User: A lone glutamate sits among arginines, lysines and valines on one face of my target, a putative KH-domain RNA-binding protein, possibly ribosomal, from Archaeoglobales. The binder is a nanobody, and numbering runs sequentially along each chain.

Target: MRKSLPERISTINIGKNGLTENVIKEINFQLEKRGVVKVKLLRSFRESTGRDRKELAREVEKNINGRLVSLRGMVLTFVK

Starting nanobody: EVQLVESGGGLVQAGGSLRLSCAASGFTGEIIAPTWYRQAPGKEREWVAAIIFNGGTNYADSVKGRFTISRDNSKNTVYLQMNSLKPEDTAVYYCNVVVEDSSGESALYWGQGTQVTVSS

Backbone model:
């Protein structure tokens, strides 16, 4: 069979304004469109909450239509 | 270069079983989020099953209790065990995976598909 070609994965940043409704919609759009999305927890977001990355990752997961499959540094990967 | 090769499809009577395989090669990194999708003629591709964070599994409602996703990391292979097959399960089945390298860069790859046909 022919080699598999990669699909581009979008990265959506969460900054000091946090996990807003617009950010949630953008994440869900990428999950529906491509089946996968990366979410980067910017320093301004992390410092504004005082919560660790696992707590923040679970909060993001609760609010989107996807499942966490990787947590590396401050970048999350979710799949549909 | 990354290759995903599905196999194990075929023609089976309703109530029967098939085991699909998705063998991955040509990468340097870790396979994450192995997932099976299917597409029946005239329909949109639908999600079927996935292995998620920490090894848990998740299934579409239409296949819960009948299908089981698993993986064998020593062979870089993902499986879909399909039991109690129904004519409605007839579709081309695709695996897809995210491959993540040590730097955290990743990409999504699809296989070519394998046909499953369930006769009544």
């Amino acid at each position: 069979m022919r080699k598999s070609l990669p699909e581009r994965i979008s990265t959506i940043n969460i900054g000091k304004n946090g996990l807003t409704e617009n950010v949630i919609k953008e994440i869900n759009f990428q999950l529906e469109k491509r089946g996968v999305v990366k979410v980067k927890l910017l320093r301004s977001f992390r410092e504004s909450t005082g919560r660790d990355r696992k707590e923040l990752a679970r909060e993001v997961e609760k609010n989107i239509n996807g499942r966490l499959v990787s947590l590396r540094g401050m970048v999350l990967t979710f799949v549909k | 270069e990354v290759q995903l090769v599905e196999s194990g499809g075929g023609l089976v009577q309703a109530g029967g079983s098939l085991r699909l395989s998705c063998a991955a090669s040509g990468f340097t990194g870790e396979i994450i989020a192995p997932t099976w999708y299917r597409q029946a003629p005239g329909k949109e591709r639908e999600w079927v099953a996935a292995i998620i964070f920490n090894g848990g599994t998740n299934y579409a409602d239409s296949v819960k209790g009948r299908f089981t996703i698993s993986r064998d990391n020593s062979k870089n292979t993902v499986y879909l065990q399909m039991n109690s097959l129904k004519p409605e399960d007839t579709a081309v089945y695709y695996c897809n995976v995210v491959v993540e390298d040590s730097s955290g860069e990743s990409a999504l790859y699809w296989g070519q598909g394998t046909q499953v046909t369930v006769s009544s």

What kind of evidence is there for its mutants?

Reply: Every structure and binding change here is computed, not measured.

User: Would G56A/N58R/V98I be a gain or a loss for binding?

Reply: A predicted gain, and it becomes the running best. The starting nanobody has no reliable placement, whereas this mutant docks with its CDR3 Ile98 against target Ile9. In CDR2, Ala56 and Arg58 make no lasting contact. The larger hydrophobic side chain at 98 may help, but no substitution is tested alone.

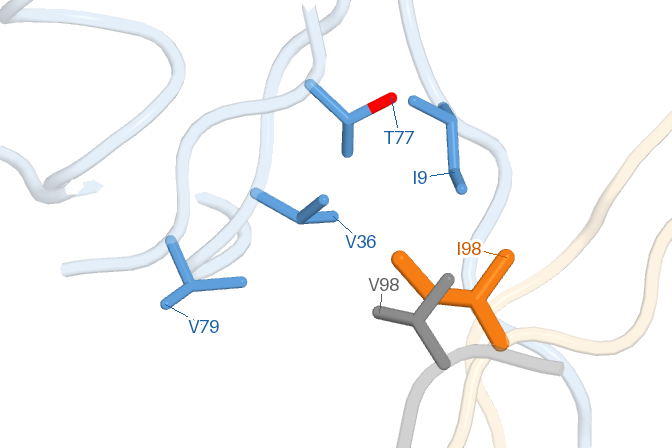
V98I near target Ile9, Val36, Thr77 and Val79, with the old side chain gray, the new one orange and target residues blue. These views use one predicted model apiece and draw its polar contacts as dashes; a bond that most other predictions lack is treated as absent in the text.

User: With S103G/S106V/A107Y in CDR3, is binding tightened or loosened?

Reply: Greatly loosened, by the prediction, with no dependable pose. In the running best, Ser106 hydrogen-bonds to target Lys38, Ala107 grazes target Pro6, Glu7 and Ile9, and Ser103 has no steady partner. Valine lacks serine's hydroxyl, making it one suspect.

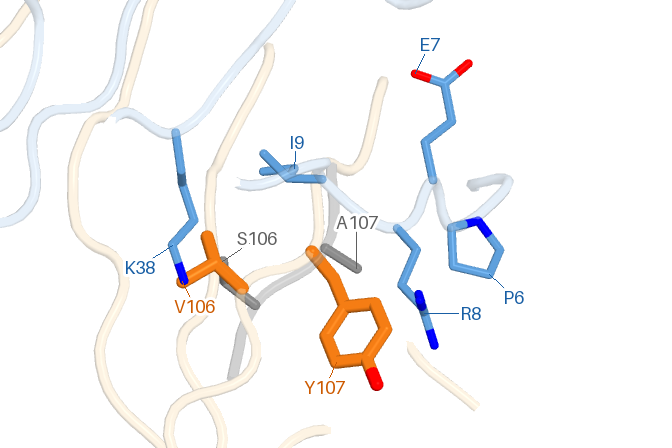
S106V and A107Y beside target Pro6 through Ile9 and Lys38.

User: Does A107Y alone give better affinity than the running best has?

Reply: No, predicted affinity is about equal, so alanine stays. The tyrosine rests on target Pro6 and Arg8, binder Glu105 gains a salt bridge to that arginine, and binder Ser106 pairs backbones with target Ile9. Binder Glu1 leaves target Lys3, and the added contacts bring no net benefit.

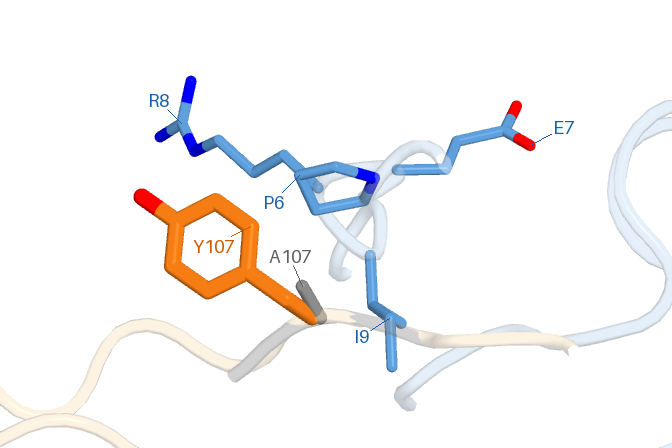
A107Y with target Pro6, Glu7, Arg8 and Ile9.

User: What's the binding verdict on S106V alone?

Reply: Unfavorable: much weaker predicted binding, and no trustworthy pose. This substitution suffices to do the damage, probably by removing the side-chain hydrogen bond to Lys38 on a target strand.

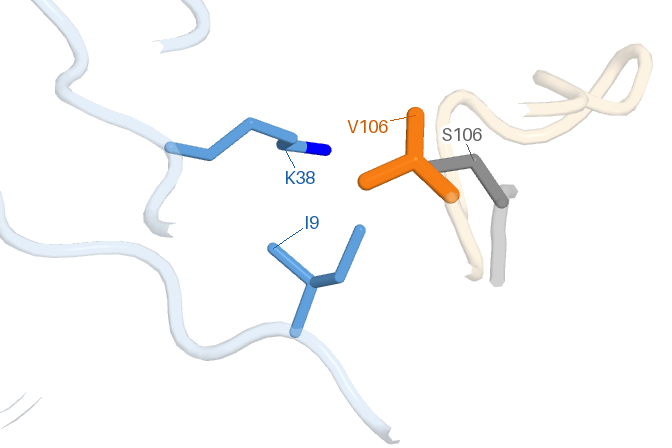
S106V near target Ile9 and Lys38.

User: Would E105N/S106V/A107Y be a gain or a loss?

Reply: A large computed loss, with the nanobody's placement uncertain. Binder Glu105 has no steady contact to give up, and replacing it along with Ala107 fails to rescue S106V.

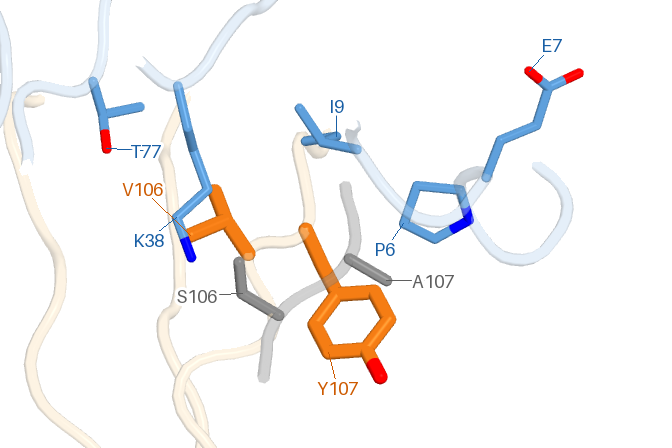
S106V and A107Y among target Pro6, Glu7, Ile9, Lys38 and Thr77.

User: With I32L/I52T, is binding tightened or loosened?

Reply: Tightened, by the look of the model, and both substitutions join the running best. In CDR1, Leu32 brushes target Val69 and Ser70, where isoleucine reaches only the serine. In CDR2, Thr52 touches target Val69 more lightly than isoleucine does.

Elsewhere, binder Ala33 moves from target Val69 to Val79, and binder Trp47 from target Arg67 to Lys80. Binder Val2 gains a backbone hydrogen bond with target Ser4, while binder Tyr37 loses its bond to target Lys80. The benefit may come from this reseating.

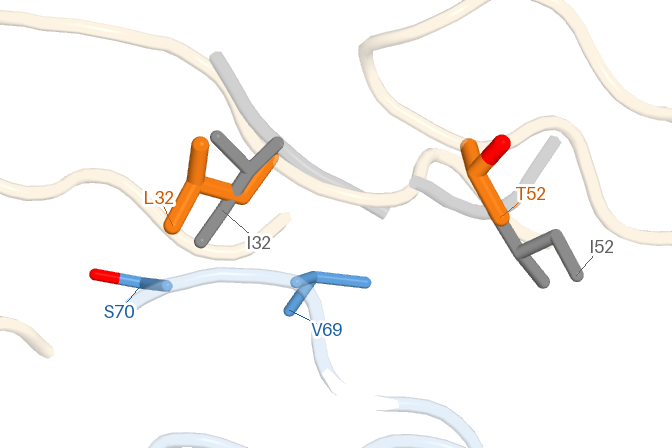
I32L and I52T near target Val69 and Ser70, with the old binder laid onto the new pose.

User: Does A107Y give better affinity on this background?

Reply: No, poorer predicted affinity. Tyrosine leans on target Pro6 but gives up alanine's light touches on target Glu7 and Ile9, while binder Leu32 settles against target Val69. These contacts don't clearly explain the decline.

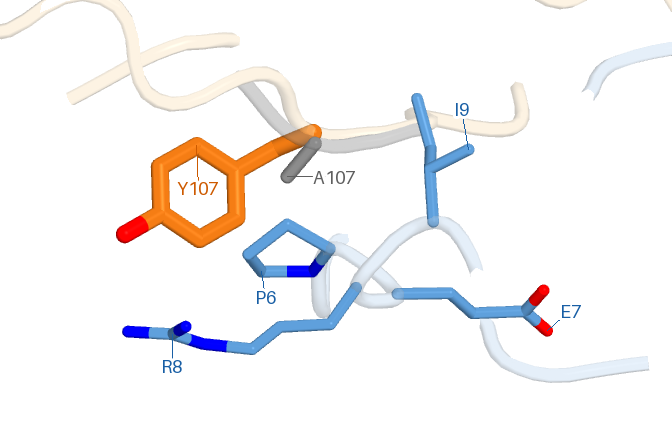
A107Y alongside target Pro6 through Ile9.

User: What's the verdict on E100S/D101Q/S106Y?

Reply: Unfavorable: binding is expected to be far weaker, and no convincing complex emerges. In the running best, Glu100 hydrogen-bonds to target Ser70 and forms a salt bridge with target Arg72, which binder Asp101 also skims. Removing both acids and Ser106 plausibly strips CDR3 of its polar anchors.

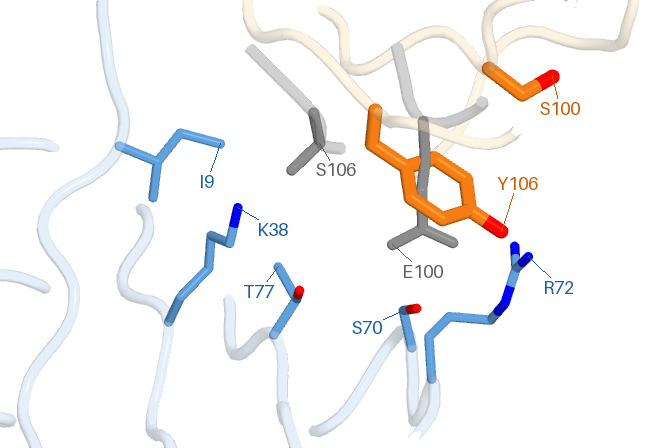
S106Y and E100S laid onto the earlier pose, near target Lys38, Ser70 and Arg72.

User: Would S106V/L108R be a gain or a loss?

Reply: A large predicted loss, though this mutant still docks. Its Val106 lies against target Thr77 and bonds to target Lys38 only through backbone. Binder Arg108 trades leucine's contact with target Val36 for a bond to the backbone of target Arg34, bringing two positive charges together. Binder Glu105 gains a salt bridge to target Lys38, but binder Glu100 loses target Ser70. The missing hydroxyl and charge repulsion could both contribute.

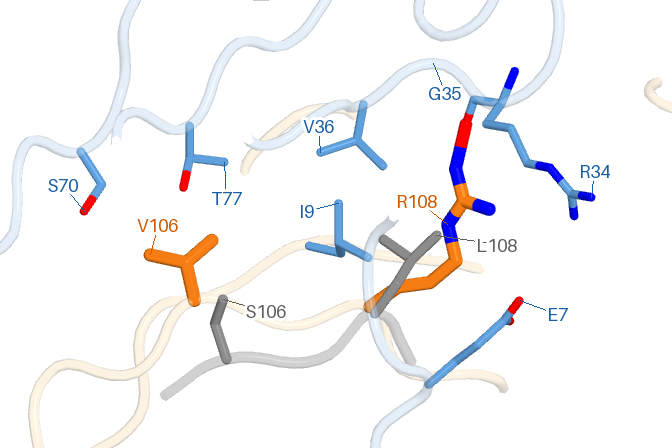
L108R and S106V with target Glu7, Arg34, Val36 and Thr77.

User: Does R58Q/S102Y/Y109L tighten or loosen binding?

Reply: It loosens predicted binding sharply, leaving no credible pose. In the running best, Arg58 lies against target Arg67 and bonds to the backbone of target Lys80, Ser102's backbone bonds to target Arg72, and Tyr109 covers target Ser4, Leu5 and Pro6. Leucine may replace that broad ring poorly, though the three effects can't be separated.

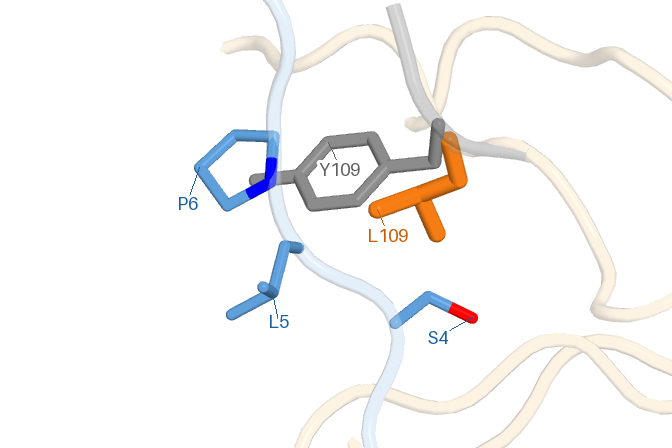
Y109L laid onto the earlier pose, beside target Ser4, Leu5 and Pro6.

User: Does A33S/S103G/A107L improve affinity?

Reply: No, modelled affinity is about equal, and the mutant isn't kept. Binder Ser33 still meets target Val79, Gly103 still skims target Arg72, and Leu107 sits on target Pro6. Gains elsewhere, such as binder Trp110 against target Glu7, may offset losses such as binder Val2's bond to target Ser4.

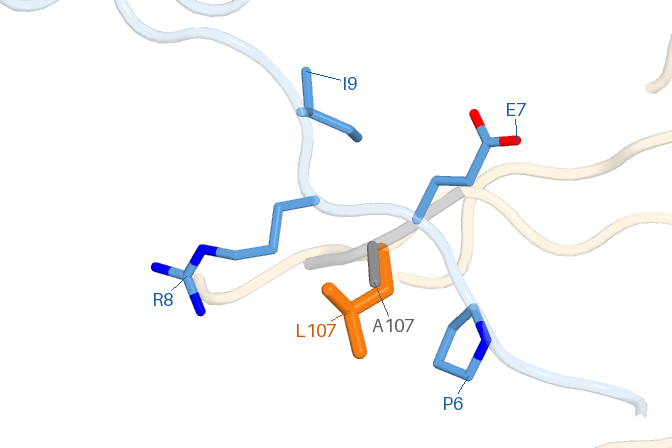
A107L next to target Pro6 through Ile9.

User: What's the verdict on E100L/S102K/Y109R?

Reply: Unfavorable: far weaker computed binding, without a reliable placement. The binder gives up Glu100's salt bridge to target Arg72, adds a lysine near that arginine, and loses the Tyr109 ring. Extra positive charge probably suits this basic surface badly.

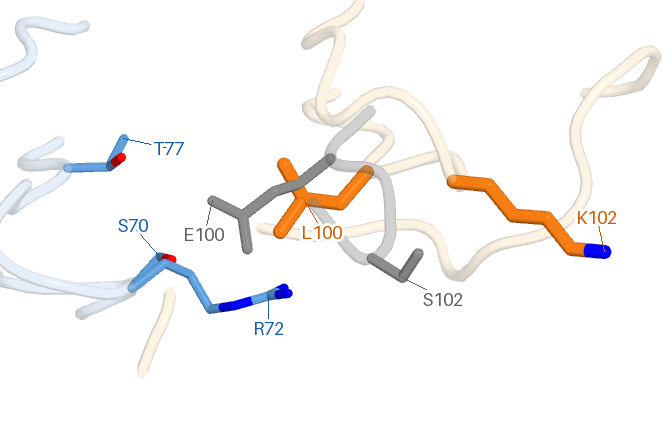
E100L and S102K laid onto the earlier pose, near target Ser70, Arg72 and Thr77.

User: Would R58D/E100R/G104P be a gain or a loss?

Reply: A heavy predicted loss, with the docking unresolved. Binder Asp58 might complement target Arg67, but binder Arg100 would confront target Arg72 with a like charge. Proline could also distort CDR3 where Gly104 passes target Lys38 and Arg72.

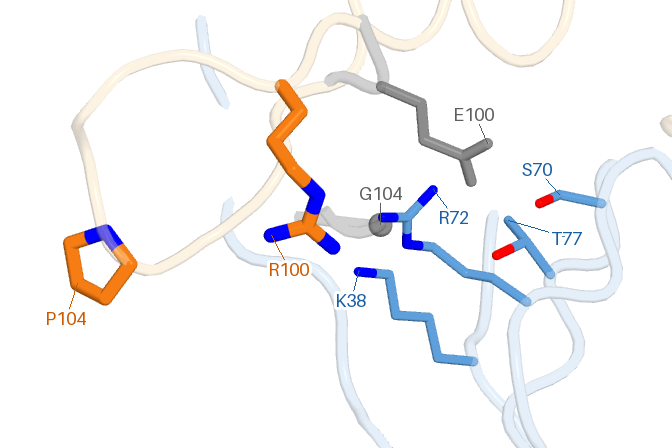
E100R and G104P with target Lys38, Ser70, Arg72 and Thr77.

User: With A33P/S106P/L108V, is binding tightened or loosened?

Reply: Much loosened, the model suggests, and no firm pose remains. Binder Pro106 has no hydroxyl for target Lys38. The other substitutions may disturb binder Ala33's fit on target Val79 and shorten position 108's reach toward target Glu7 and Val36.

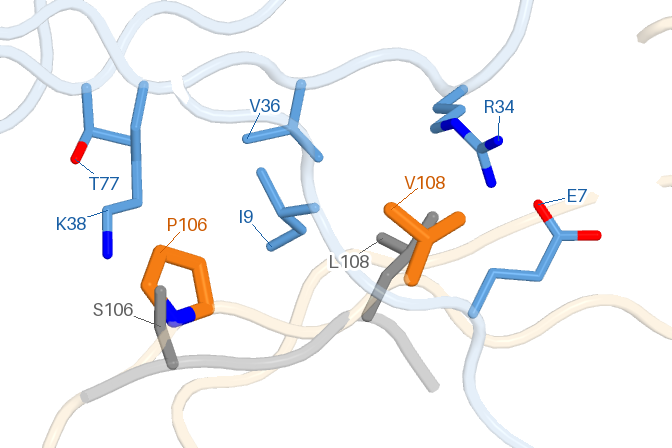
L108V and S106P amid target Glu7, Ile9, Val36 and Lys38.

User: Does S106V give better affinity now that the binder carries Leu32 and Thr52?

Reply: No, far poorer predicted affinity, again with no dependable pose. Serine's hydrogen bond to target Lys38 appears to matter on both backgrounds.

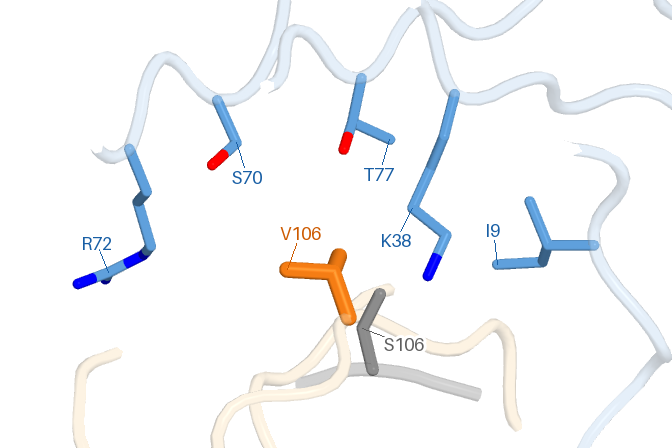
S106V with target Ile9, Lys38, Ser70, Arg72 and Thr77.

User: What's the binding verdict on L108Q?

Reply: Favorable: stronger predicted binding, making this the running best. Glutamine keeps leucine's backbone pairing with target Glu7 and its contact with target Val36, and adds a hydrogen bond to the backbone of target Arg34, in a helix. Arginine reaches that backbone too, but a neutral amide presumably does so without repulsion. Meanwhile, binder Leu32 closes on target Val69, and binder Gln112 leaves target Arg2.

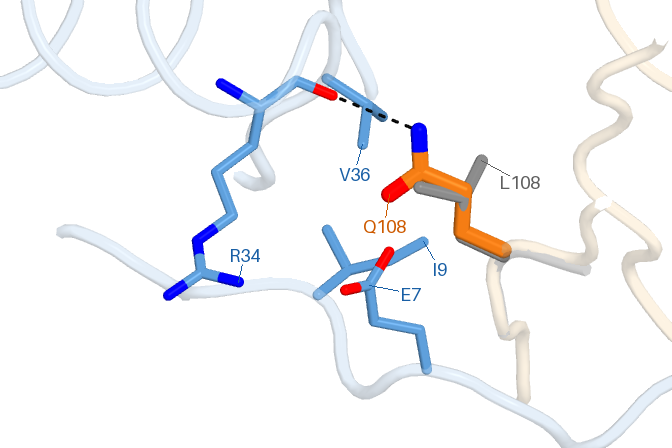
L108Q beside target Glu7, Ile9, Arg34 and Val36.

User: Would S102D/Q108S be a gain or a loss?

Reply: A predicted loss. Binder Asp102 preserves the backbone bond to target Arg72, while binder Ser108 holds target Glu7 but loses Arg34 and Val36. Serine seems too short, although the aspartate may share the blame.

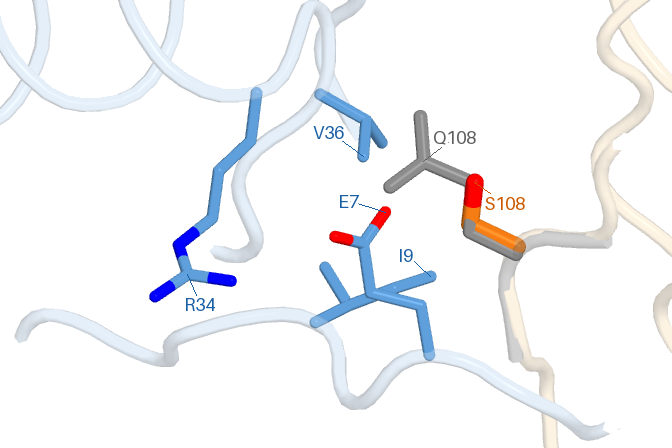
Q108S with target Glu7, Ile9, Arg34 and Val36.

User: Which design comes out best overall?

Reply: The one carrying I32L/I52T/G56A/N58R/V98I/L108Q. It is predicted to bind far better than the start, with moderate confidence in its interface.

Its sequence: EVQLVESGGGLVQAGGSLRLSCAASGFTGEILAPTWYRQAPGKEREWVAAITFNGATRYADSVKGRFTISRDNSKNTVYLQMNSLKPEDTAVYYCNVIVEDSSGESAQYWGQGTQVTVSS

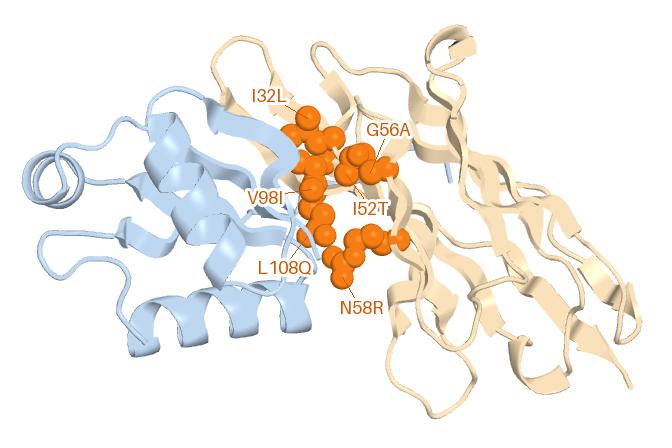
The whole final complex, with the target pale blue, the binder pale orange and side chains that differ from the start as orange spheres.

User: What does this target want from a binder?

Reply: The predictions favor a CDR3 that offers polar partners to a basic surface. The clearest cases, each tested alone, are a small hydroxyl at binder 106 for target Lys38 and a long, neutral amide at 108 for the backbone of target Arg34. Combined substitutions also point to an acid at 100 for target Ser70 and Arg72, and an aromatic ring at 109 over target Ser4 through Pro6.

Around these, the binder's hydrophobic Leu32, Ala33 and Ile98 meet target Val69, Val79 and Val36, respectively. Its framework adds Trp47 against target Lys80, and backbone bonds from Val2 and Trp110 to target Ser4.

Alanine is enough at binder 107, where bulk brings no predicted benefit. The models disfavor replacing Ser106 and, less certainly, shortening residue 108 or adding positive charge or proline to CDR3.